# Tuning a minibinder against a bacterial GIY-YIG domain

The target was a bacterial GIY-YIG domain-containing protein, or possibly one domain of it. The site was mostly helical, bringing the N-terminal region together with a helix and loop near the C-terminus.

Target sequence: MDTEFLLHVASLRPKLDALLAMEPVKPSLLPKQMPKAGVYLLSEGNEYLYVGRSNNIRGRIGRHSRPGATHRMAAFAFRIARQVTGRLDASYKTGEGTRDALAREPEFARAFVEAKARVREMDLRYVEEADPVRQALLEVYVALAVKAKHNDFDNH

Starting 75-residue minibinder: DEIEFSEEEIRALANRFESAFSQTEDPEEKEEVALSFLRIVLDLYLKAPRKNKNSLKYIMAKILEKYEKVEKLLQ

Predicted structure:
């Protein structure tokens, strides 16, 4: 077994603990000082909802929640809108053309705007991780550990 | 550059992990199997096109779950 890979795996638990111990912030009011690259977690109350990774966390959070963000940019808000409107059909999940069409439906478009606004007021936690291997592992590890509701690993 | 996978190939990879993991009852051997497959699947994940990434993440999550259970036994 590669010693370096063992160290990558061993680093996951301390990073998870640091992420969960963080005092949450709001996407609408991000602090001036925050890590650039790493893993982030969105939650509401006692529900962990979404885990992601980015080499620009501030920018990525903006893309998730800006009023003008498209469904390609605000994937989490798009999933919320699908859930709220009952549009969980597999065809809406997999087809780019069908997602474009759904985004143009007036009822769905309103739900999507509301979902982006909802994300802006969620609890955000993050932890710095710039190594590409550890970052990918950590994203999966955090999502598994907190059982994030909208990381849809199981919906294939 | 990219390595594409069919759904059948991805399922076969998961089955190979489960088979290898189940062939031994020795916790140290189980741990090595889990780490070996995690490394393999992660390497594939990093090279995979977008359409395959969620399925490969799912396999990584299952491997990590089993790895953690074994690591607790070895403490």
């Amino acid at each position: 077994m590669d010693t370096e890979f063992l160290l990558h795996v061993a680093s996951l638990r301390p990073k998870l603990d640091a992420l969960l111990a963080m005092e949450p912030v709001k996407p609408s009011l991000l602090p001036k000082q925050m890590p650039k690259a790493g893993v982030y977690l969105l939650s509401e109350g006692n529900e962990y909802l979404y885990v992601g990774r980015s080499n620009n966390i501030r920018g990525r959070i903006g893309r998730h929640s800006r009023p003008g963000a498209t469904h390609r940019m605000a994937a989490f808000a798009f999933r919320i809108a699908r859930q709220v409107t009952g549009r969980l059909d597999a065809s809406y999940k997999t087809g780019e053309g069908t997602r474009d069409a759904l985004a143009r439906e007036p009822e769905f478009a309103r739900a999507f705007v509301e979902a982006k606004a909802r994300v802006r007021e969620m609890d955000l936690r993050y932890v710095e991780e710039a190594d590409p291997v550890r970052q990918a592992l950590l994203e999966v590890y955090v999502a598994l550990a907190v059982k994030a509701k909208h990381n849809d690993f199981d919906n294939h | 550059d990219e390595i594409e996978f069919s759904e059948e190939e991805i399922r076969a990879l998961a089955n190979r992990f489960e088979s290898a993991f189940s062939q031994t009852e020795d916790p140290e051997e189980k741990e090595e199997v889990a780490l070996s497959f995690l490394r393999i699947v992660l390497d594939l994940y990093l090279k995979a096109p977008r359409k395959n990434k969620n399925s490969l993440k799912y396999i990584m999550a299952k491997i990590l779950e089993k790895y953690e259970k074994v690591e607790k036994l070895l403490q």

All structures and binding effects here were computed, and would need experiments to confirm them. Each candidate was made by mutating the best binder so far, the incumbent, and was compared with it.

## 1. S55K

Ser55, in binder helix 3, had no stable contact with the target. Following S55K, the binder was predicted to bind about as tightly as the incumbent, the starting design. Lys55 reached the target's His156, and binder Leu42 picked up target Val133, but these additions apparently counted for little. Ser55 stayed.

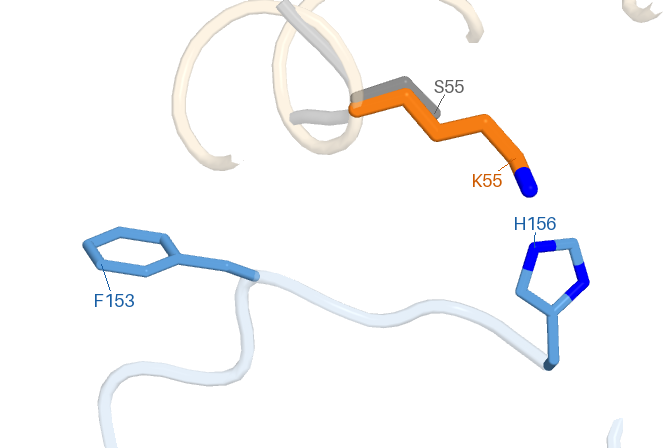
S55K near target Phe153 and His156, with the old side chain gray, the new one orange and target residues blue. Each close-up shows one of several predicted models, with close polar atoms joined by dashes; only those that persist from model to model count as bonds in the text.

## 2. R39F/E68L

Arg39 in binder helix 2 lay against the target's Phe5 and formed a salt bridge with its Asp2. Glu68 in helix 3 paired with target Arg13, and both leaned on and hydrogen-bonded to Tyr141. The R39F/E68L variant was predicted to bind less tightly and was dropped.

Phe39 and Leu68 still touched target Phe5 and Tyr141, respectively, but the polar links were gone, and packing shifted elsewhere. Losing the charges may have hurt, though neither mutation could be blamed individually.

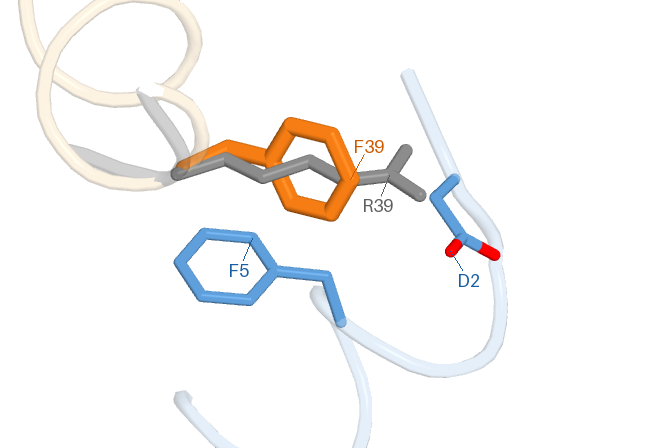
R39F with target Asp2 and Phe5.

## 3. R50P

Arg50, early in binder helix 3, made no lasting target contact. For binding, R50P was computed to be neutral. Pro50 also stayed clear of the target, and binder Asn54 stopped resting on target His156. Proline often fits near the start of a helix, which may explain the tolerance. The incumbent stood.

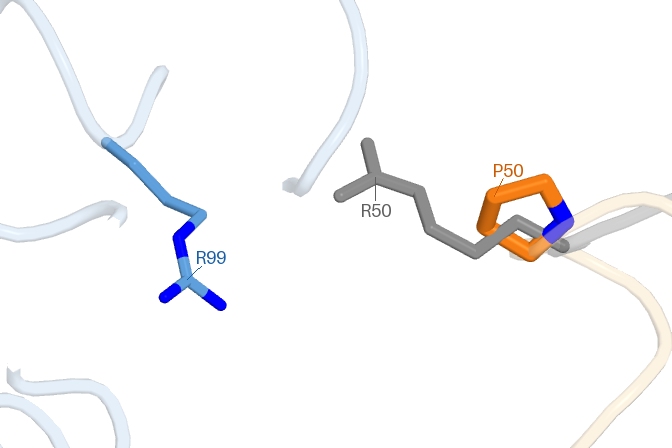
R50P with target Arg99.

## 4. E68W

This candidate replaced only Glu68, the binder's link to target Arg13 and Tyr141. Following E68W, predicted binding weakened. Trp68 lay against target Ala145 and kept neither original partner, suggesting that a bulky ring was a poor substitute for an acid here. Glu68 was retained.

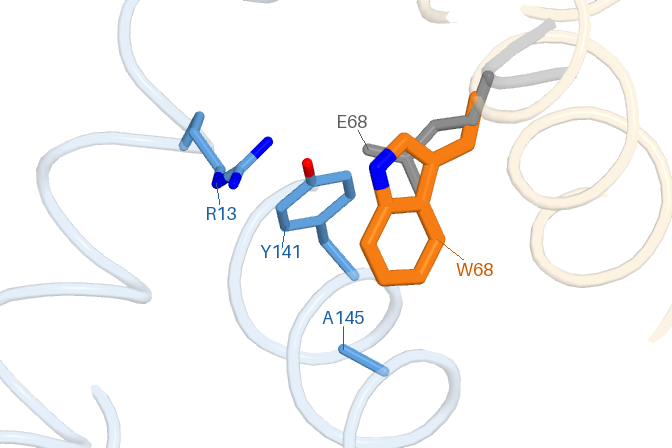
E68W with target Arg13, Tyr141 and Ala145.

## 5. L35H

Leu35 in binder helix 2 nestled against the target's Met1 and Val9. The L35H variant was predicted to bind far less tightly and was discarded. No reliable bound arrangement emerged, so new contacts could not be read. The polar imidazole was probably ill suited to these hydrophobic neighbours.

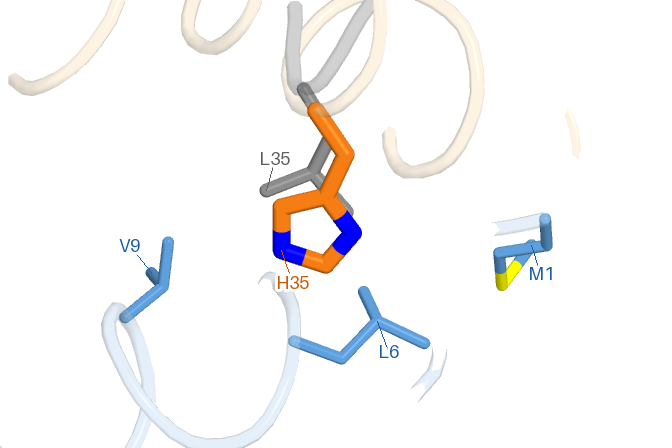
L35H with target Met1, Leu6 and Val9.

## 6. L38Q/Y45F

In binder helix 2, Leu38 sat against target Phe5 and Leu137, while Tyr45 touched Ala136 and hydrogen-bonded to Arg53 of the target. For predicted binding, L38Q/Y45F was severely detrimental, and the pair was rejected.

The variant could not be placed on the target with confidence. Gln38 put an amide where a hydrophobic contact had been, and Phe45 lacked the hydroxyl for hydrogen bonding. Either or both could have been responsible.

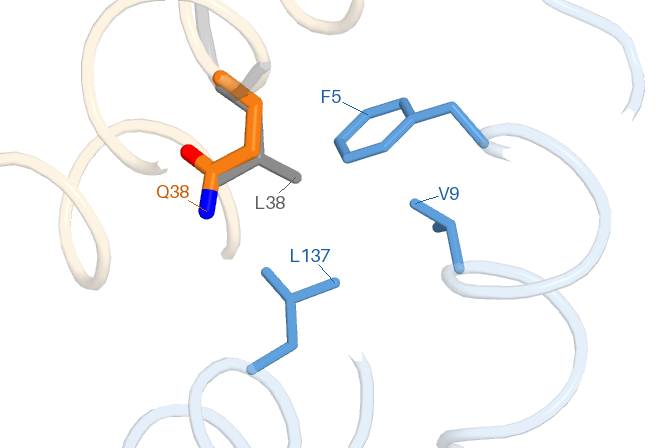
L38Q, with the variant overlaid on the earlier design's pose, beside target Phe5, Val9 and Leu137.

## 7. K57Y

Lys57 in binder helix 3 lay along target Val140 and Phe153 and made a salt bridge to Glu139. Following K57Y, the binder was expected to bind much more weakly, so Lys57 stayed.

Tyr57 preserved the hydrophobic contacts but not the salt bridge. Binder Tyr45 also lost target Arg53 and Ala136, and binder Asn54 no longer rested on target His156. Lysine's combination of a slender hydrocarbon stem and a charged tip seemed to help seat the wider interface.

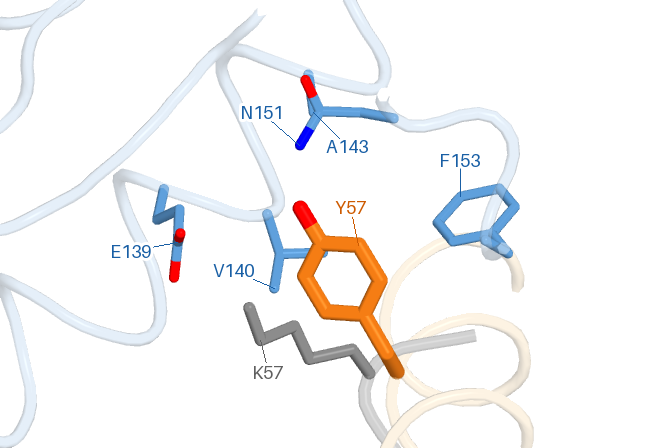
K57Y with target Glu139, Val140, Ala143, Asn151 and Phe153.

## 8. E32D

Glu32 in binder helix 2 only grazed the target's Met1. The E32D variant had weaker predicted binding and was set aside. Asp32 made no persistent contact. Farther off, binder Glu68 lost its salt bridge to target Arg13, and binder Asn54 its packing against target His156. The local contacts did not explain the decline, though aspartate's lower helix propensity might have contributed.

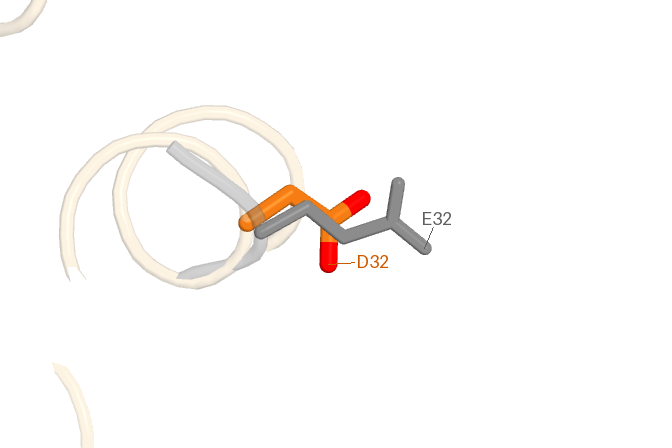
E32D, with no target residue near enough to be drawn.

## 9. E68D

Here binder Glu68, the partner of target Arg13 and Tyr141, was shortened by one carbon. For binding, E68D was predicted to be neutral, and the incumbent remained.

Asp68 still touched target Tyr141 but made neither the hydrogen bond nor the salt bridge, and binder Asn54 again slipped off target His156. Those particular bonds therefore looked dispensable. Set beside E68W, this suggested that a modestly sized acid mattered more than its exact pairing.

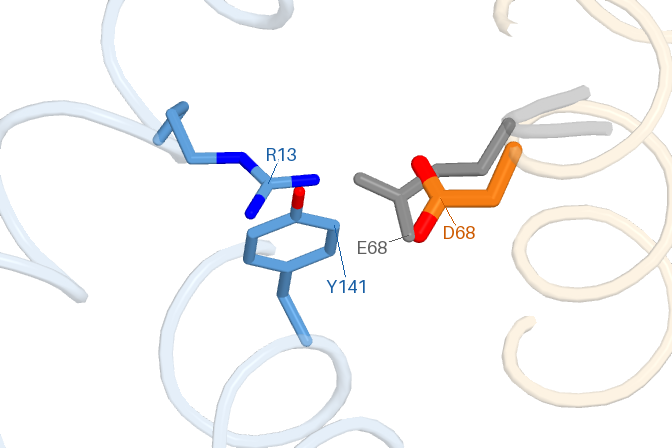
E68D with target Arg13 and Tyr141.

## 10. L46F

Leu46 in binder helix 2 just brushed the target's Val133. Following L46F, the binder was predicted to bind more tightly. Phe46 spread across target Pro132, Val133 and Ala136, and its larger ring probably covered a hydrophobic patch that leucine had left largely unused. This candidate became the incumbent.

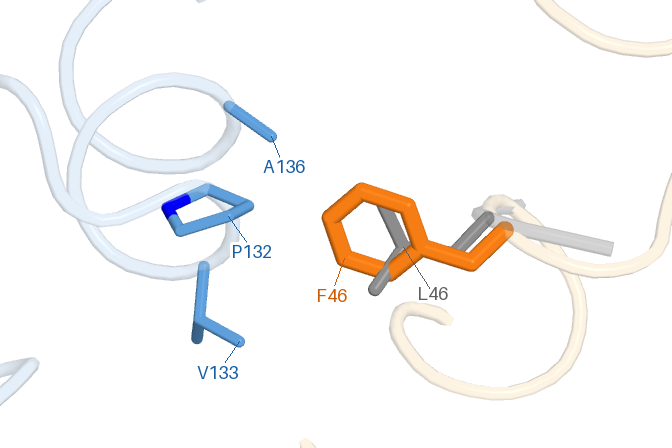
L46F with target Pro132, Val133 and Ala136.

## 11. Y67W

Tyr67 in binder helix 3 rested on the target's Val9. The Y67W variant was computed to bind about as tightly as the L46F incumbent and was not adopted. Trp67 found no partner beyond Val9, so its extra surface seemed to go unused. Elsewhere, binder Tyr58 gained contact with target Asp154, while binder Tyr45 lost target Ala136.

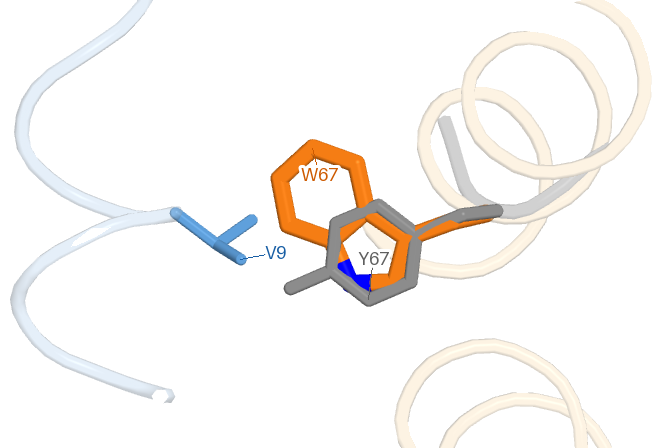
Y67W with target Val9.

## 12. L64F

Leu64 in binder helix 3 met the target's Val140 and Tyr141. For predicted binding, L64F was neutral, and Leu64 was kept. Phe64 held both partners and extended to target Leu12 and Leu137. There was apparently room for a ring, but leucine may already have supplied most of the useful burial.

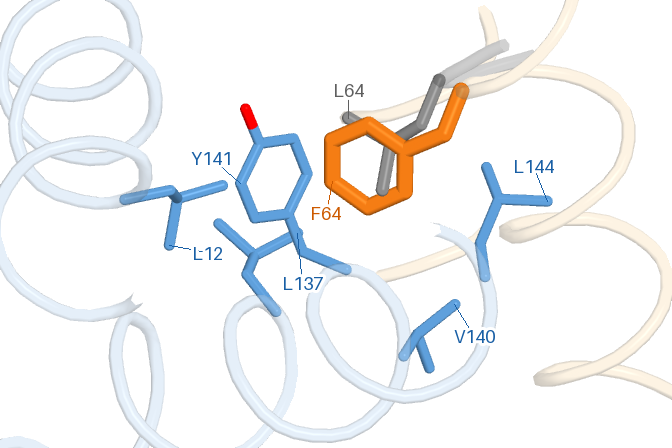
L64F with target Leu12, Leu137, Val140, Tyr141 and Leu144.

## 13. Y67F

This mutation removed the hydroxyl from binder Tyr67, the neighbour of target Val9. Following Y67F, modelled binding was weaker, so tyrosine stayed. Phe67 still touched Val9, leaving the contacts unable to explain the loss. Tyrosine and tryptophan both carry a polar group that phenylalanine lacks, but a role for it remained a guess.

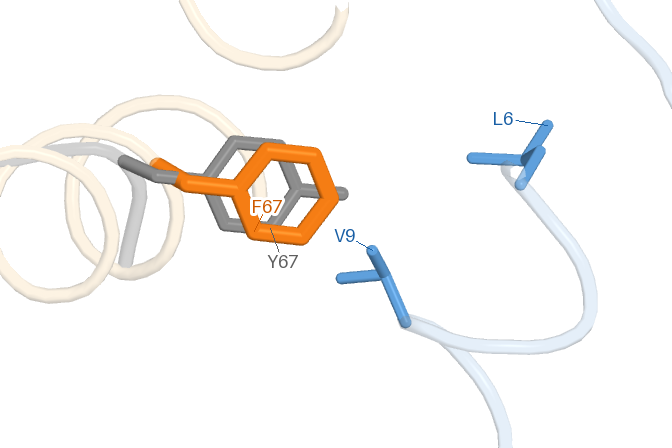
Y67F with target Leu6 and Val9.

## 14. R39K/L42T

Binder Arg39 touched target Phe5 and paired with Asp2. One turn along helix 2, Leu42 now contacted target Phe5, Val133 and Leu137. The R39K/L42T variant was predicted to bind more tightly and became the incumbent, carrying L46F with it.

Lys39 kept the packing and the salt bridge. Thr42 held target Phe5 and Leu137 but released Val133, while binder Met60 gained target Leu137. A smaller residue at 42 may have let the helices settle closer, although the two mutations' contributions could not be separated.

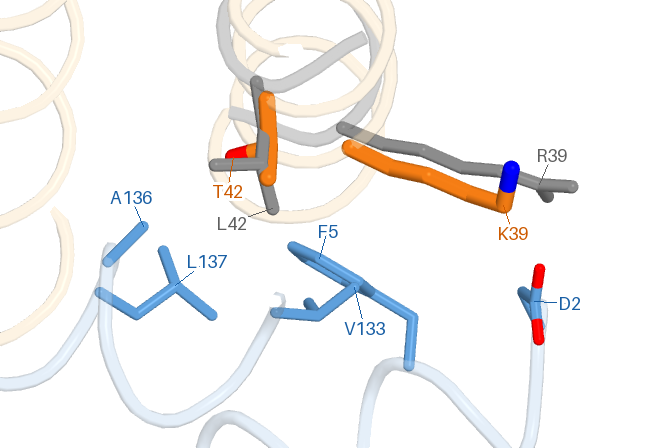
R39K/L42T with target Asp2, Phe5, Val133, Ala136 and Leu137.

## 15. A61K

Ala61 in binder helix 3 touched only the target's Phe153. For binding, A61K was predicted to be beneficial. Lys61 kept Phe153, added target Val140 and Leu144, and hydrogen-bonded to the backbone of target Asn151. Its long stem likely covered hydrophobic surface beyond alanine's reach while its amine found a polar partner. A61K joined the incumbent.

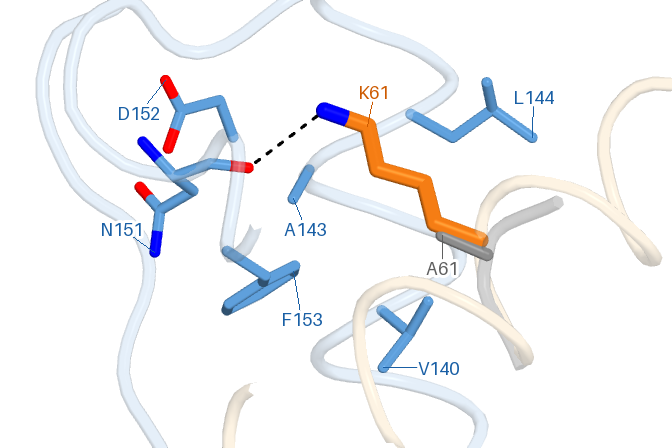
A61K with target Val140, Ala143, Leu144, Asn151, Asp152 and Phe153.

## 16. L64M

Binder Leu64 still lay against target Val140 and Tyr141. Following L64M, the expected binding was about the same, and the incumbent stood. Met64 added target Leu137, while binder Glu68 lost its packing against target Tyr141. As with phenylalanine, the position seemed to accept another sizeable hydrophobic side chain without rewarding it.

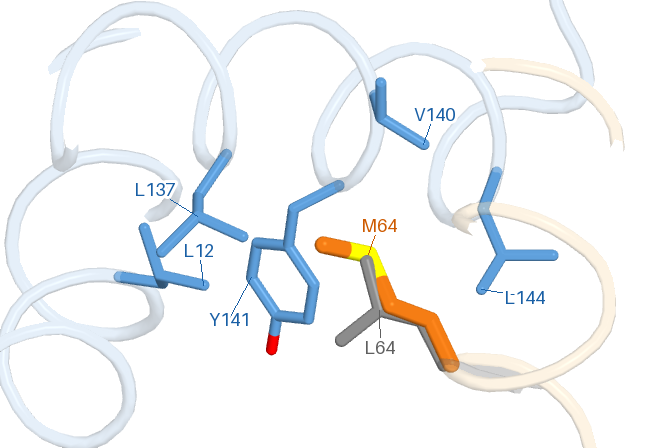
L64M with target Leu12, Leu137, Val140, Tyr141 and Leu144.

## 17. L38R

Binder Leu38 remained against target Phe5 and Leu137. The L38R variant was predicted to bind far less tightly and was rejected. It gave no dependable model of the complex, probably because burying a charge among hydrophobic residues is costly. This made Gln38 a plausible culprit in candidate 6, without clearing Phe45.

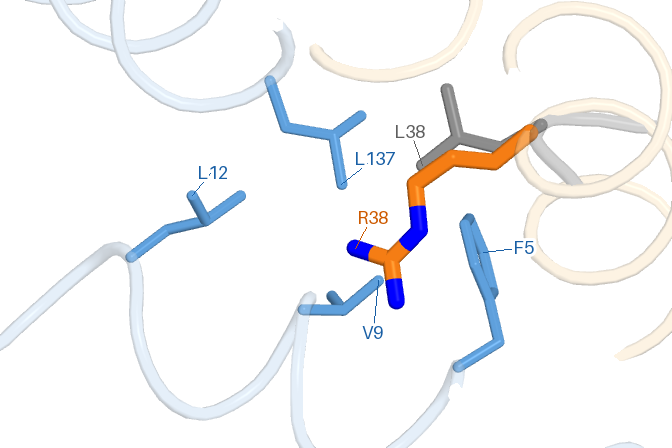
L38R, with the variant overlaid on the earlier design's pose, beside target Phe5, Val9, Leu12 and Leu137.

## The resulting design

The best design overall was candidate 15, which carried R39K/L42T/L46F/A61K. It was predicted to bind far better than the starting design, through a confidently modelled interface.

Final sequence: DEIEFSEEEIRALANRFESAFSQTEDPEEKEEVALSFLKIVTDLYFKAPRKNKNSLKYIMKKILEKYEKVEKLLQ

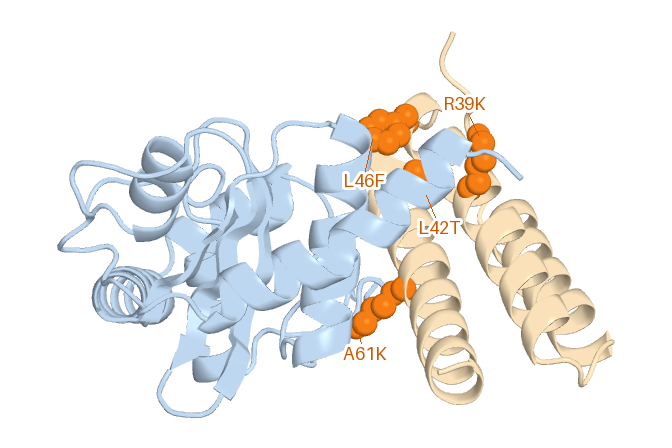
The final complex, with the target pale blue, the binder pale orange and side chains that differ from the start as orange spheres.

## What this target wanted from a binder

Along binder helix 2, the predictions favored hydrophobic side chains at 35 and 38, facing target Met1, Phe5, Leu6, Val9 and Leu137, and phenylalanine at 46 over target Pro132, Val133 and Ala136. Lys39, paired with target Asp2, was favored in combination with the compact Thr42. Tyr45 hydrogen-bonded to target Arg53, though its value was never tested alone.

Along helix 3, they favored lysines at 57 and 61, with stems on target Val140 and Phe153 and tips reaching target Glu139 and the Asn151 backbone, respectively. Position 64 accepted leucine, methionine or phenylalanine, 67 tyrosine or tryptophan, and 68 either acid.

The predictions argued most strongly against polar or charged replacements for Leu35 and Leu38, and against trading Lys57 for tyrosine. They also disfavored Asp32, Phe67, Trp68 and the Phe39/Leu68 pair. Extra contacts alone did not ensure a predicted gain: larger side chains helped at 46 and 61, where the original residues had left nearby hydrophobic surface uncovered.